The target is a HicB-like antitoxin of toxin-antitoxin system domain-containing protein.

Target sequence: MTLLSWNEYVRLALTYAEFTQNEDEGWTVEVPVLPGCVTWGESRAEAALMAEDAVHGWLVTALRFGDEIPLIDGYSLGYIDDGNGMEVAHAEVSA

Starting minibinder sequence: SPMTPEIREKLISLLKKLIKALEEGKSNKKIIRILNKFLKLAESTPRVELLKLLVTLYFIDKDNNKDEEKEEQAKQAAIKVAKELIEDVKNA

This is the structural model for those sequences.
């Protein structure tokens, strides 16, 4: 199992982003490798920026609530060991 | 920075539309459009960030199809926070 840093995982997830121009207004972006990851912007460029934010938010939310972080192309979310230890991003709900 | 009456009215209107869309079970596409319009105008506060998180949780639970009770709980939590934000905006 190969580990990616947080930002590497985000960038990989975004390569699967699907942009749809809506009939009435704006652009919807879905990231289907992350179930429920969806966003919207007025323009394609804005929607792309919102998609990056949405992936970050998806990961934070999934970690806080203990939902599974999927493998993408065989890669798992993690970080590169720098010789001092290994930490994996995680969160608990603190509402 | 001071909030104009026009922005205050728009923020309240968007929050009311978000609540209605959540209550009616509208599509995730419609819900996220309303939320992102609100987020573009709103000051980022802890309660605004909580709303973002709860809507995201609702989408995750809804699309996982594994626990309708968790989906409903996330929806109701998002609605509650949106109502609190209406009061925040009125009092700002």
């Amino acid at each position: 199992m190969t580990l990616l840093s947080w930002n590497e995982y985000v960038r990989l997830a975004l390569t699967y982003a699907e942009f749809t121009q809506n009939e009435d207004e704006g652009w919807t972006v879905e990231v289907p490798v992350l179930p429920g990851c969806v966003t919207w912007g007025e323009s394609r460029a804005e929607a792309a920026l919102m998609a990056e934010d949405a992936v970050h938010g998806w990961l934070v939310t999934a970690l806080r609530f203990g939902d599974e972080i999927p493998l993408i192309d065989g890669y798992s979310l993690g970080y590169i060991d720098d010789g001092n230890g290994m930490e994996v991003a995680h969160a608990e709900v603190s509402a | 920075s001071p909030m104009t009456p026009e922005i205050r009215e728009k923020l309240i209107s968007l929050l009311k539309k978000l609540i209605k869309a959540l209550e009616e079970g509208k599509s995730n596409k419609k819900i996220i459009r309303i939320l992102n319009k609100f987020l573009k105008l709103a000051e980022s506060t802890p309660r605004v960030e909580l709303l973002k998180l709860l809507v995201t949780l609702y989408f995750i639970d809804k699309d996982n199809n594994k626990d309708e009770e968790k989906e409903e709980q996330a929806k109701q939590a998002a609605i509650k926070v949106a109502k609190e934000l209406i009061e925040d905006v009125k009092n700002a």

All structures and effects on binding described here are computed predictions, and none has been tested by experiment.

The starting design is the current lead, and its Leu57, in helix 3, rests against the target's Thr61 and Phe65. Is Leu57→Met a neutral edit as far as predicted binding goes?

Prediction: No, it is highly detrimental. The variant cannot be placed on the target with confidence. Methionine is also hydrophobic, so this spot may need leucine's shorter, branched shape.

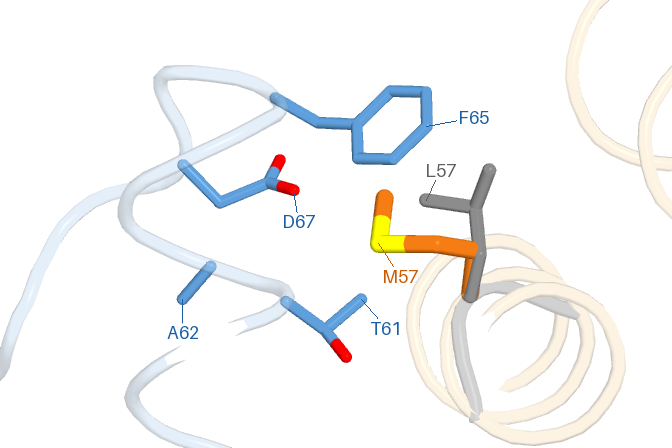
Leu57→Met is overlaid on the lead's pose, with the old side chain in gray, the new one in orange, and target residues including Thr61 and Phe65 in blue. Throughout, dashed lines are the polar contacts of just the one model drawn; some don't hold up in repeat predictions, and the text doesn't count them.

Relative to the current lead, would Leu57→Pro, at the same contact with target Thr61 and Phe65, be expected to raise or lower binding?

Prediction: Lower it, most likely by a wide margin. No reliable complex emerges. Proline lacks a backbone amide hydrogen, so it probably distorts helix 3 as well as giving up leucine's fit.

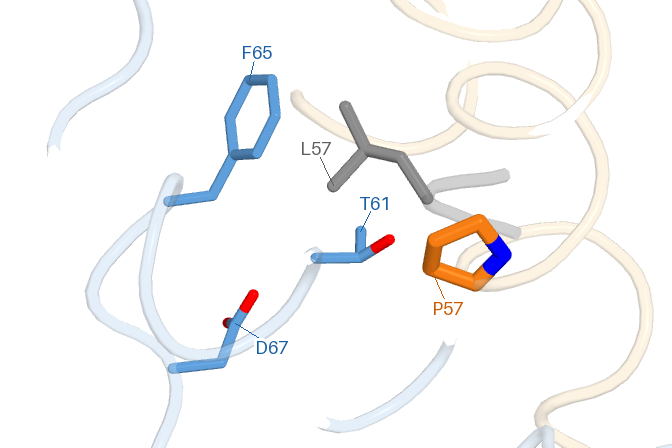
Leu57→Pro is overlaid on the lead's pose beside target Thr61, Phe65 and Asp67.

In helix 2, the binder's Lys37 forms a salt bridge with target Glu25 and lies against target Trp40. Is the design a worse binder after Lys37→Trp than the current lead is?

Prediction: Yes, it is expected to bind far worse. Its placement becomes uncertain. Tryptophan cannot pair with the glutamate's charge, and its bulky ring may fit poorly here.

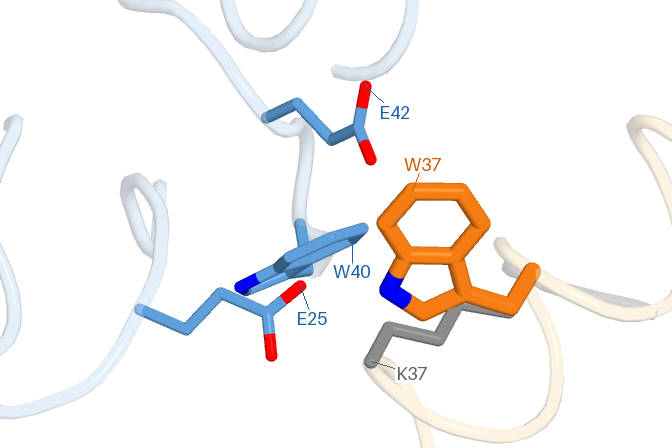
Lys37→Trp is shown on the lead's pose with target Glu25, Trp40 and Glu42.

The binder's Lys40, in helix 2, makes salt bridges with target Glu42 and Glu46. Is the Lys40→Leu variant predicted to strengthen or weaken binding?

Prediction: Predicted to weaken it greatly. No dependable binding arrangement is found, plausibly because leucine leaves these acidic side chains without their positive partner.

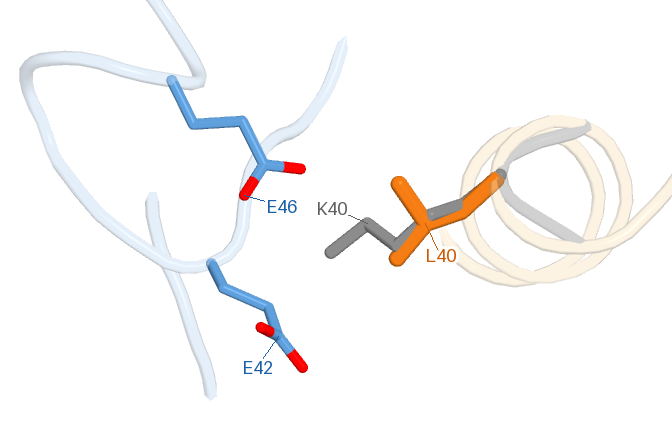
Lys40→Leu is laid onto the lead's pose near target Glu42 and Glu46.

Arg33, in binder helix 2, forms a salt bridge with target Asp24 and leans on target Trp40. In short, what is the expected effect of Arg33→Gly on binding?

Prediction: Expected to diminish it sharply. The modelled complex is too uncertain to assign contacts. Glycine has no side chain to supply either interaction, and its flexibility may also loosen the helix.

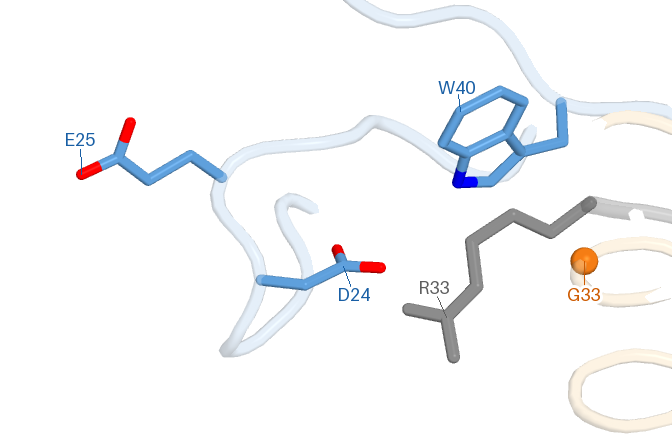
Arg33→Gly is shown with target Asp24, Glu25 and Trp40.

Ile60, in binder helix 3, nestles against target Trp58, Thr61 and Asp67. Is Ile60→Val neutral for predicted binding?

Prediction: No, it is strongly detrimental. The binder no longer has a well-defined position on the target. Valine is only one carbon smaller, which suggests that this patch needs isoleucine's full reach.

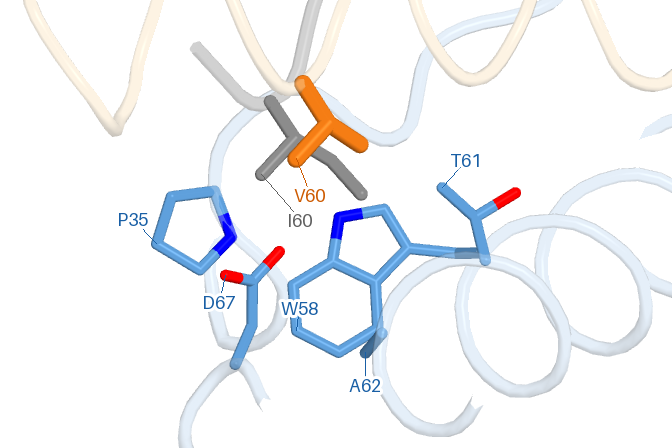
Ile60→Val appears among target residues including Trp58, Thr61 and Asp67.

Pro5, in binder helix 1, makes no lasting contact with the target. Compared with the current lead, would Pro5→Lys be expected to raise or lower binding?

Prediction: Most likely lower it, and by a lot. The variant yields no trustworthy complex, a result the contacts do not explain. The lead may be easy to unsettle, which argues for caution in interpreting its other large losses.

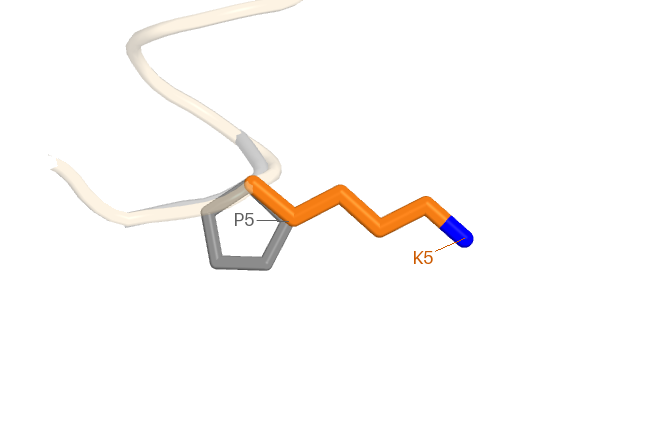
Pro5→Lys is overlaid on the lead's pose, with no target residue close enough to draw.

Leu53, in binder helix 3, touches target Arg64 and Phe65. Does Leu53→Phe make a worse binder than the current lead?

Prediction: Yes, it is predicted to bind worse. Phe53 keeps both contacts and also reaches target Thr61. The rigid ring may sit awkwardly against this target helix, outweighing the added contact.

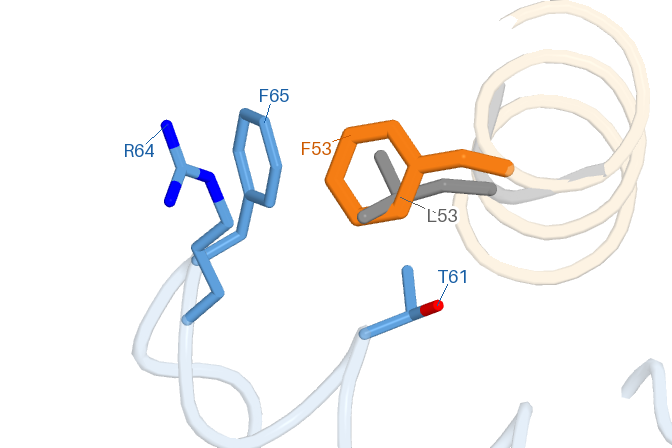
Leu53→Phe is shown with target Thr61, Arg64 and Phe65.

Ile32, in binder helix 2, lies against Val38 and Thr39 on a target strand. Is Ile32→Thr predicted to strengthen or weaken binding?

Prediction: Predicted to weaken it severely. How the variant would sit on the target is unclear. Threonine is branched like isoleucine but smaller and polar, so it probably covers this nonpolar surface less well.

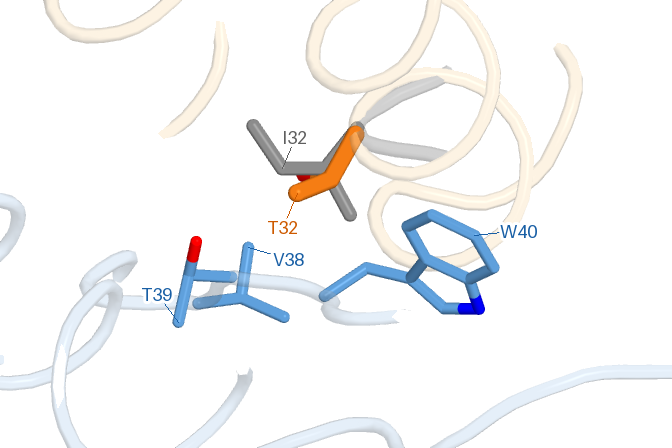
Ile32→Thr is laid onto the lead's pose beside target Val38, Thr39 and Trp40.

Asn36, in binder helix 2, hydrogen-bonds to target Thr39 and the backbone of target Trp40. Briefly, what should Asn36→Leu do to binding?

Prediction: It is expected to diminish binding greatly. No convincing bound structure results. Leucine is similar in size, but its side chain cannot hydrogen-bond, likely leaving polar groups on the target strand unsatisfied.

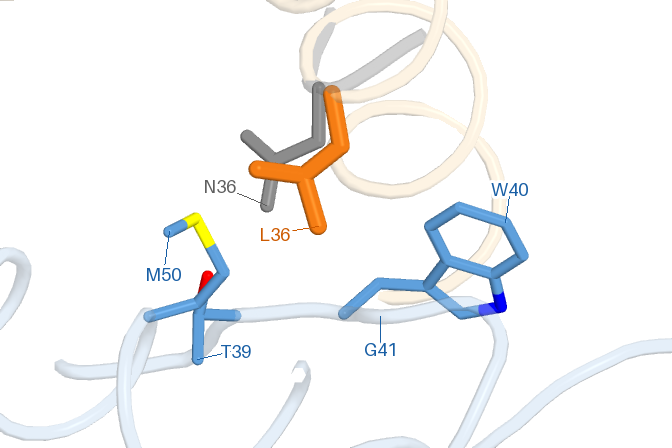
Asn36→Leu is shown on the lead's pose with target Thr39, Trp40, Gly41 and Met50.

Phe59, in binder helix 3, covers target Gly36 and Val38. Is Phe59→Trp a neutral edit for modelled binding?

Prediction: No, it is very detrimental. The variant's docking is unreliable. Both residues are aromatic, so the likely difficulty is fitting tryptophan's larger ring system so close to the target backbone.

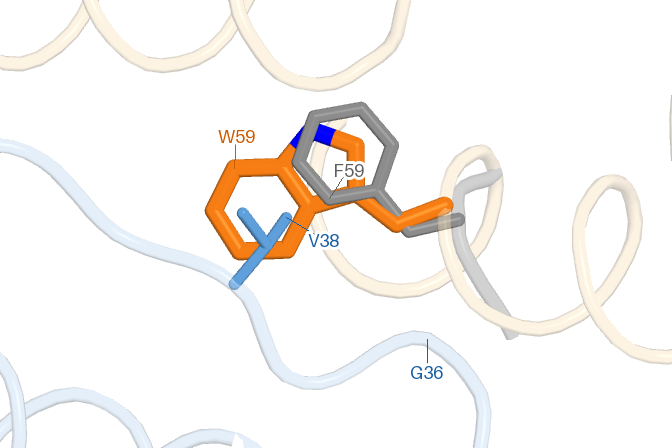
Phe59→Trp is overlaid on the lead's pose next to target Gly36 and Val38.

The current lead is still the starting design, whose Leu53 contacts target Arg64 and Phe65. Would Leu53→Met be expected to raise or lower binding?

Prediction: Raise it, most likely by a wide margin, and this variant becomes the current lead. Met53 keeps both contacts and adds target Thr61. Phenylalanine reaches the same residues yet fares worse, so the gain probably comes from how methionine's flexible chain conforms to them.

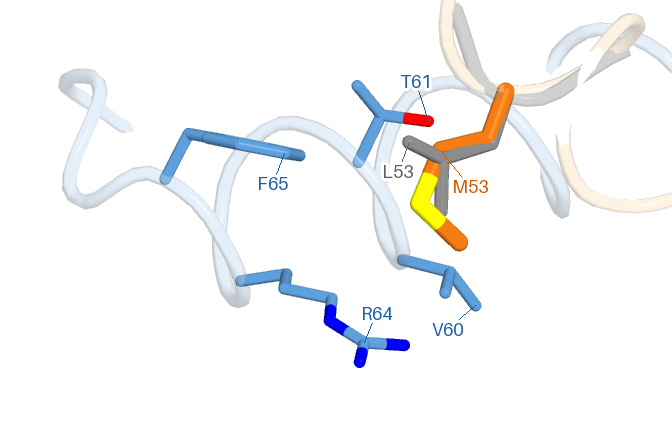
Leu53→Met is shown with target Val60, Thr61, Arg64 and Phe65.

In the current lead, Asp63 of helix 3 touches target Gly36 and hydrogen-bonds to its backbone. Is the design a worse binder after Asp63→Ala?

Prediction: No, it is expected to bind better, and the edit joins Met53 in the current lead. Ala63 rests against target Pro35. Alanine favors a helix and avoids burying a charge against this loop, which may more than repay the lost hydrogen bond.

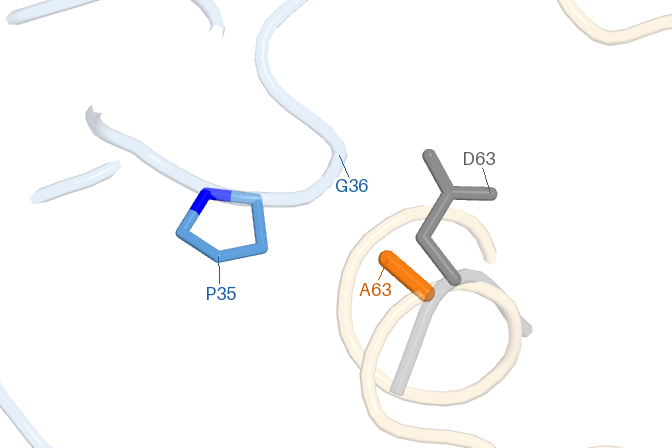
Asp63→Ala appears beside target Pro35 and Gly36.

Lys29, in helix 2 of the current lead, lies against target Asn22 and hydrogen-bonds to it. Is the Lys29→Val variant predicted to strengthen or weaken binding?

Prediction: Predicted to weaken it. Val29 touches target Thr28 instead, without a hydrogen bond. A nonpolar side chain probably suits these polar neighbors poorly.

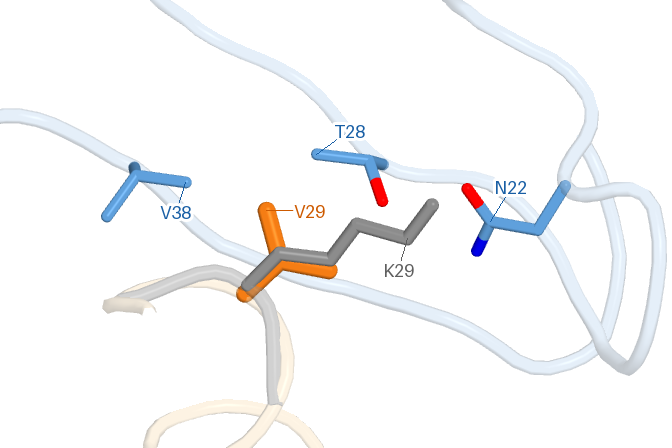
Lys29→Val is shown with target Asn22, Thr28 and Val38.

What is the expected effect on binding of Lys29→Ser, which replaces the same binder lysine that bonds to target Asn22?

Prediction: Expected to have little or no effect, so the current lead keeps Lys29. Ser29 hydrogen-bonds to target Thr28. Taken with the valine variant, this suggests that a polar contact matters more here than length or charge.

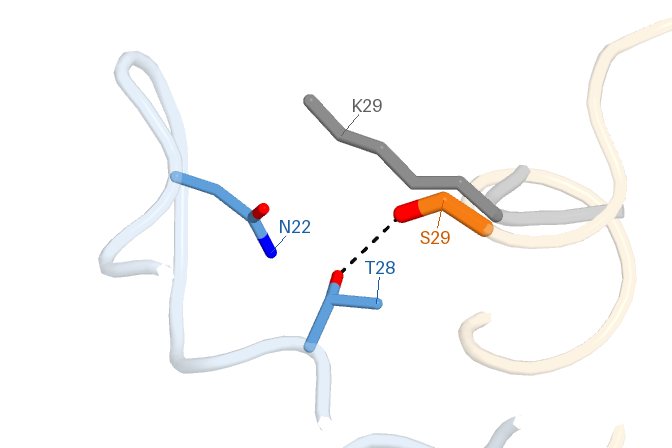
Lys29→Ser is shown with target Asn22 and Thr28.

Lys83, in binder helix 4, has no persistent contact with the target. Is Lys83→Glu neutral as far as predicted binding goes?

Prediction: Yes, about neutral, and the current lead is unchanged. Glu83 also stays clear of the target, which is probably why the charge reversal is tolerated.

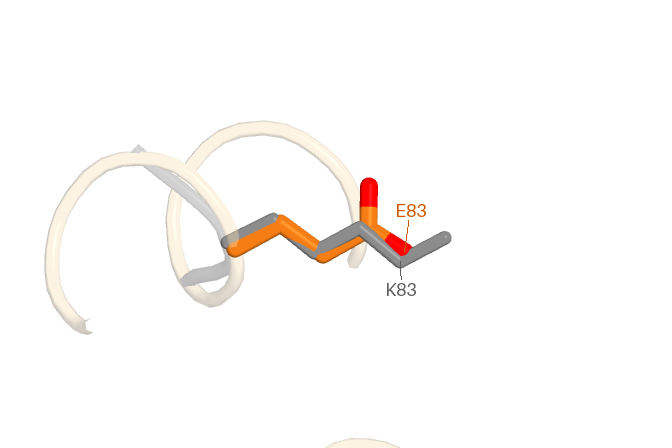
Lys83→Glu is shown with no target residue near enough to draw.

The binder's Lys40 still forms salt bridges with target Glu42 and Glu46. Relative to the current lead, would Lys40→Arg be expected to raise or lower binding?

Prediction: Neither; binding would likely stay about the same, and Lys40 is retained. Arg40 preserves both salt bridges and also presses against target Glu42. Set beside the leucine variant, made on the starting design, this points to positive charge as the important feature.

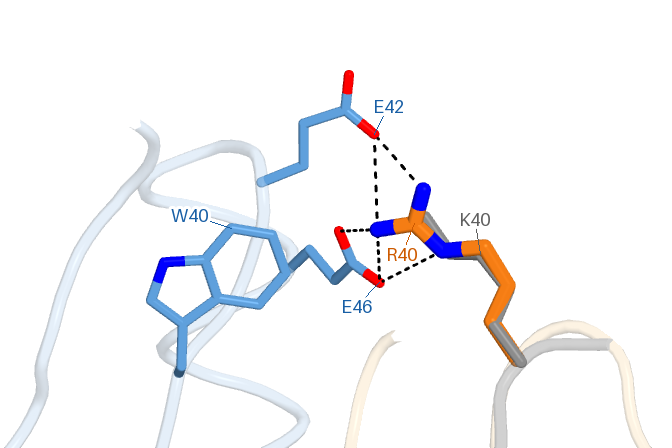
Lys40→Arg appears with target Trp40, Glu42 and Glu46.

The best design overall carries Leu53→Met and Asp63→Ala. It is predicted to bind far better than the starting design, and its interface is modelled with confidence.

Final sequence: SPMTPEIREKLISLLKKLIKALEEGKSNKKIIRILNKFLKLAESTPRVELLKMLVTLYFIDKANNKDEEKEEQAKQAAIKVAKELIEDVKNA

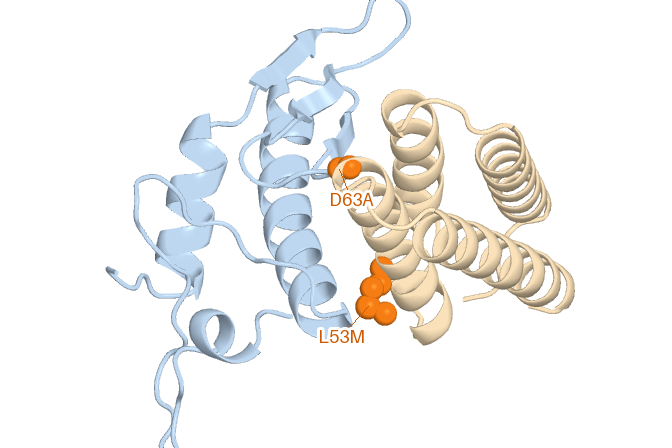
The whole final complex is shown with the target in pale blue, the binder in pale orange, and binder Met53 and Ala63 as orange spheres.

The predictions favor a binder that meets this target with two helices. Helix 2 supplies positive side chains at positions 33, 37 and 40 for the target's Asp24, Glu25, Glu42 and Glu46, with either lysine or arginine serving at 40. Along the target strand from Val38 to Trp40, the binder's Ile32 provides hydrophobic packing and its Asn36 provides hydrogen bonds. Binder position 29 appears to prefer a side chain that can hydrogen-bond.

On helix 3, the predictions favor closely fitted nonpolar residues: flexible Met53 and branched Leu57 against target Thr61 and Phe65, Phe59 over target Gly36 and Val38, Ile60 beside target Trp58, and small Ala63 at target Pro35. The binder's Lys52 pairs with target Asp53 and its Thr56 touches target Thr61, though no variant tests either.

The predictions argue against removing the charges at binder positions 33, 37 and 40, placing nonpolar residues at 29 or 36, shrinking Ile32 or Ile60, adding aromatic bulk at 53 or 59, and replacing Leu57 with methionine or proline. They also favor keeping the binder's Pro5, although no contact explains why.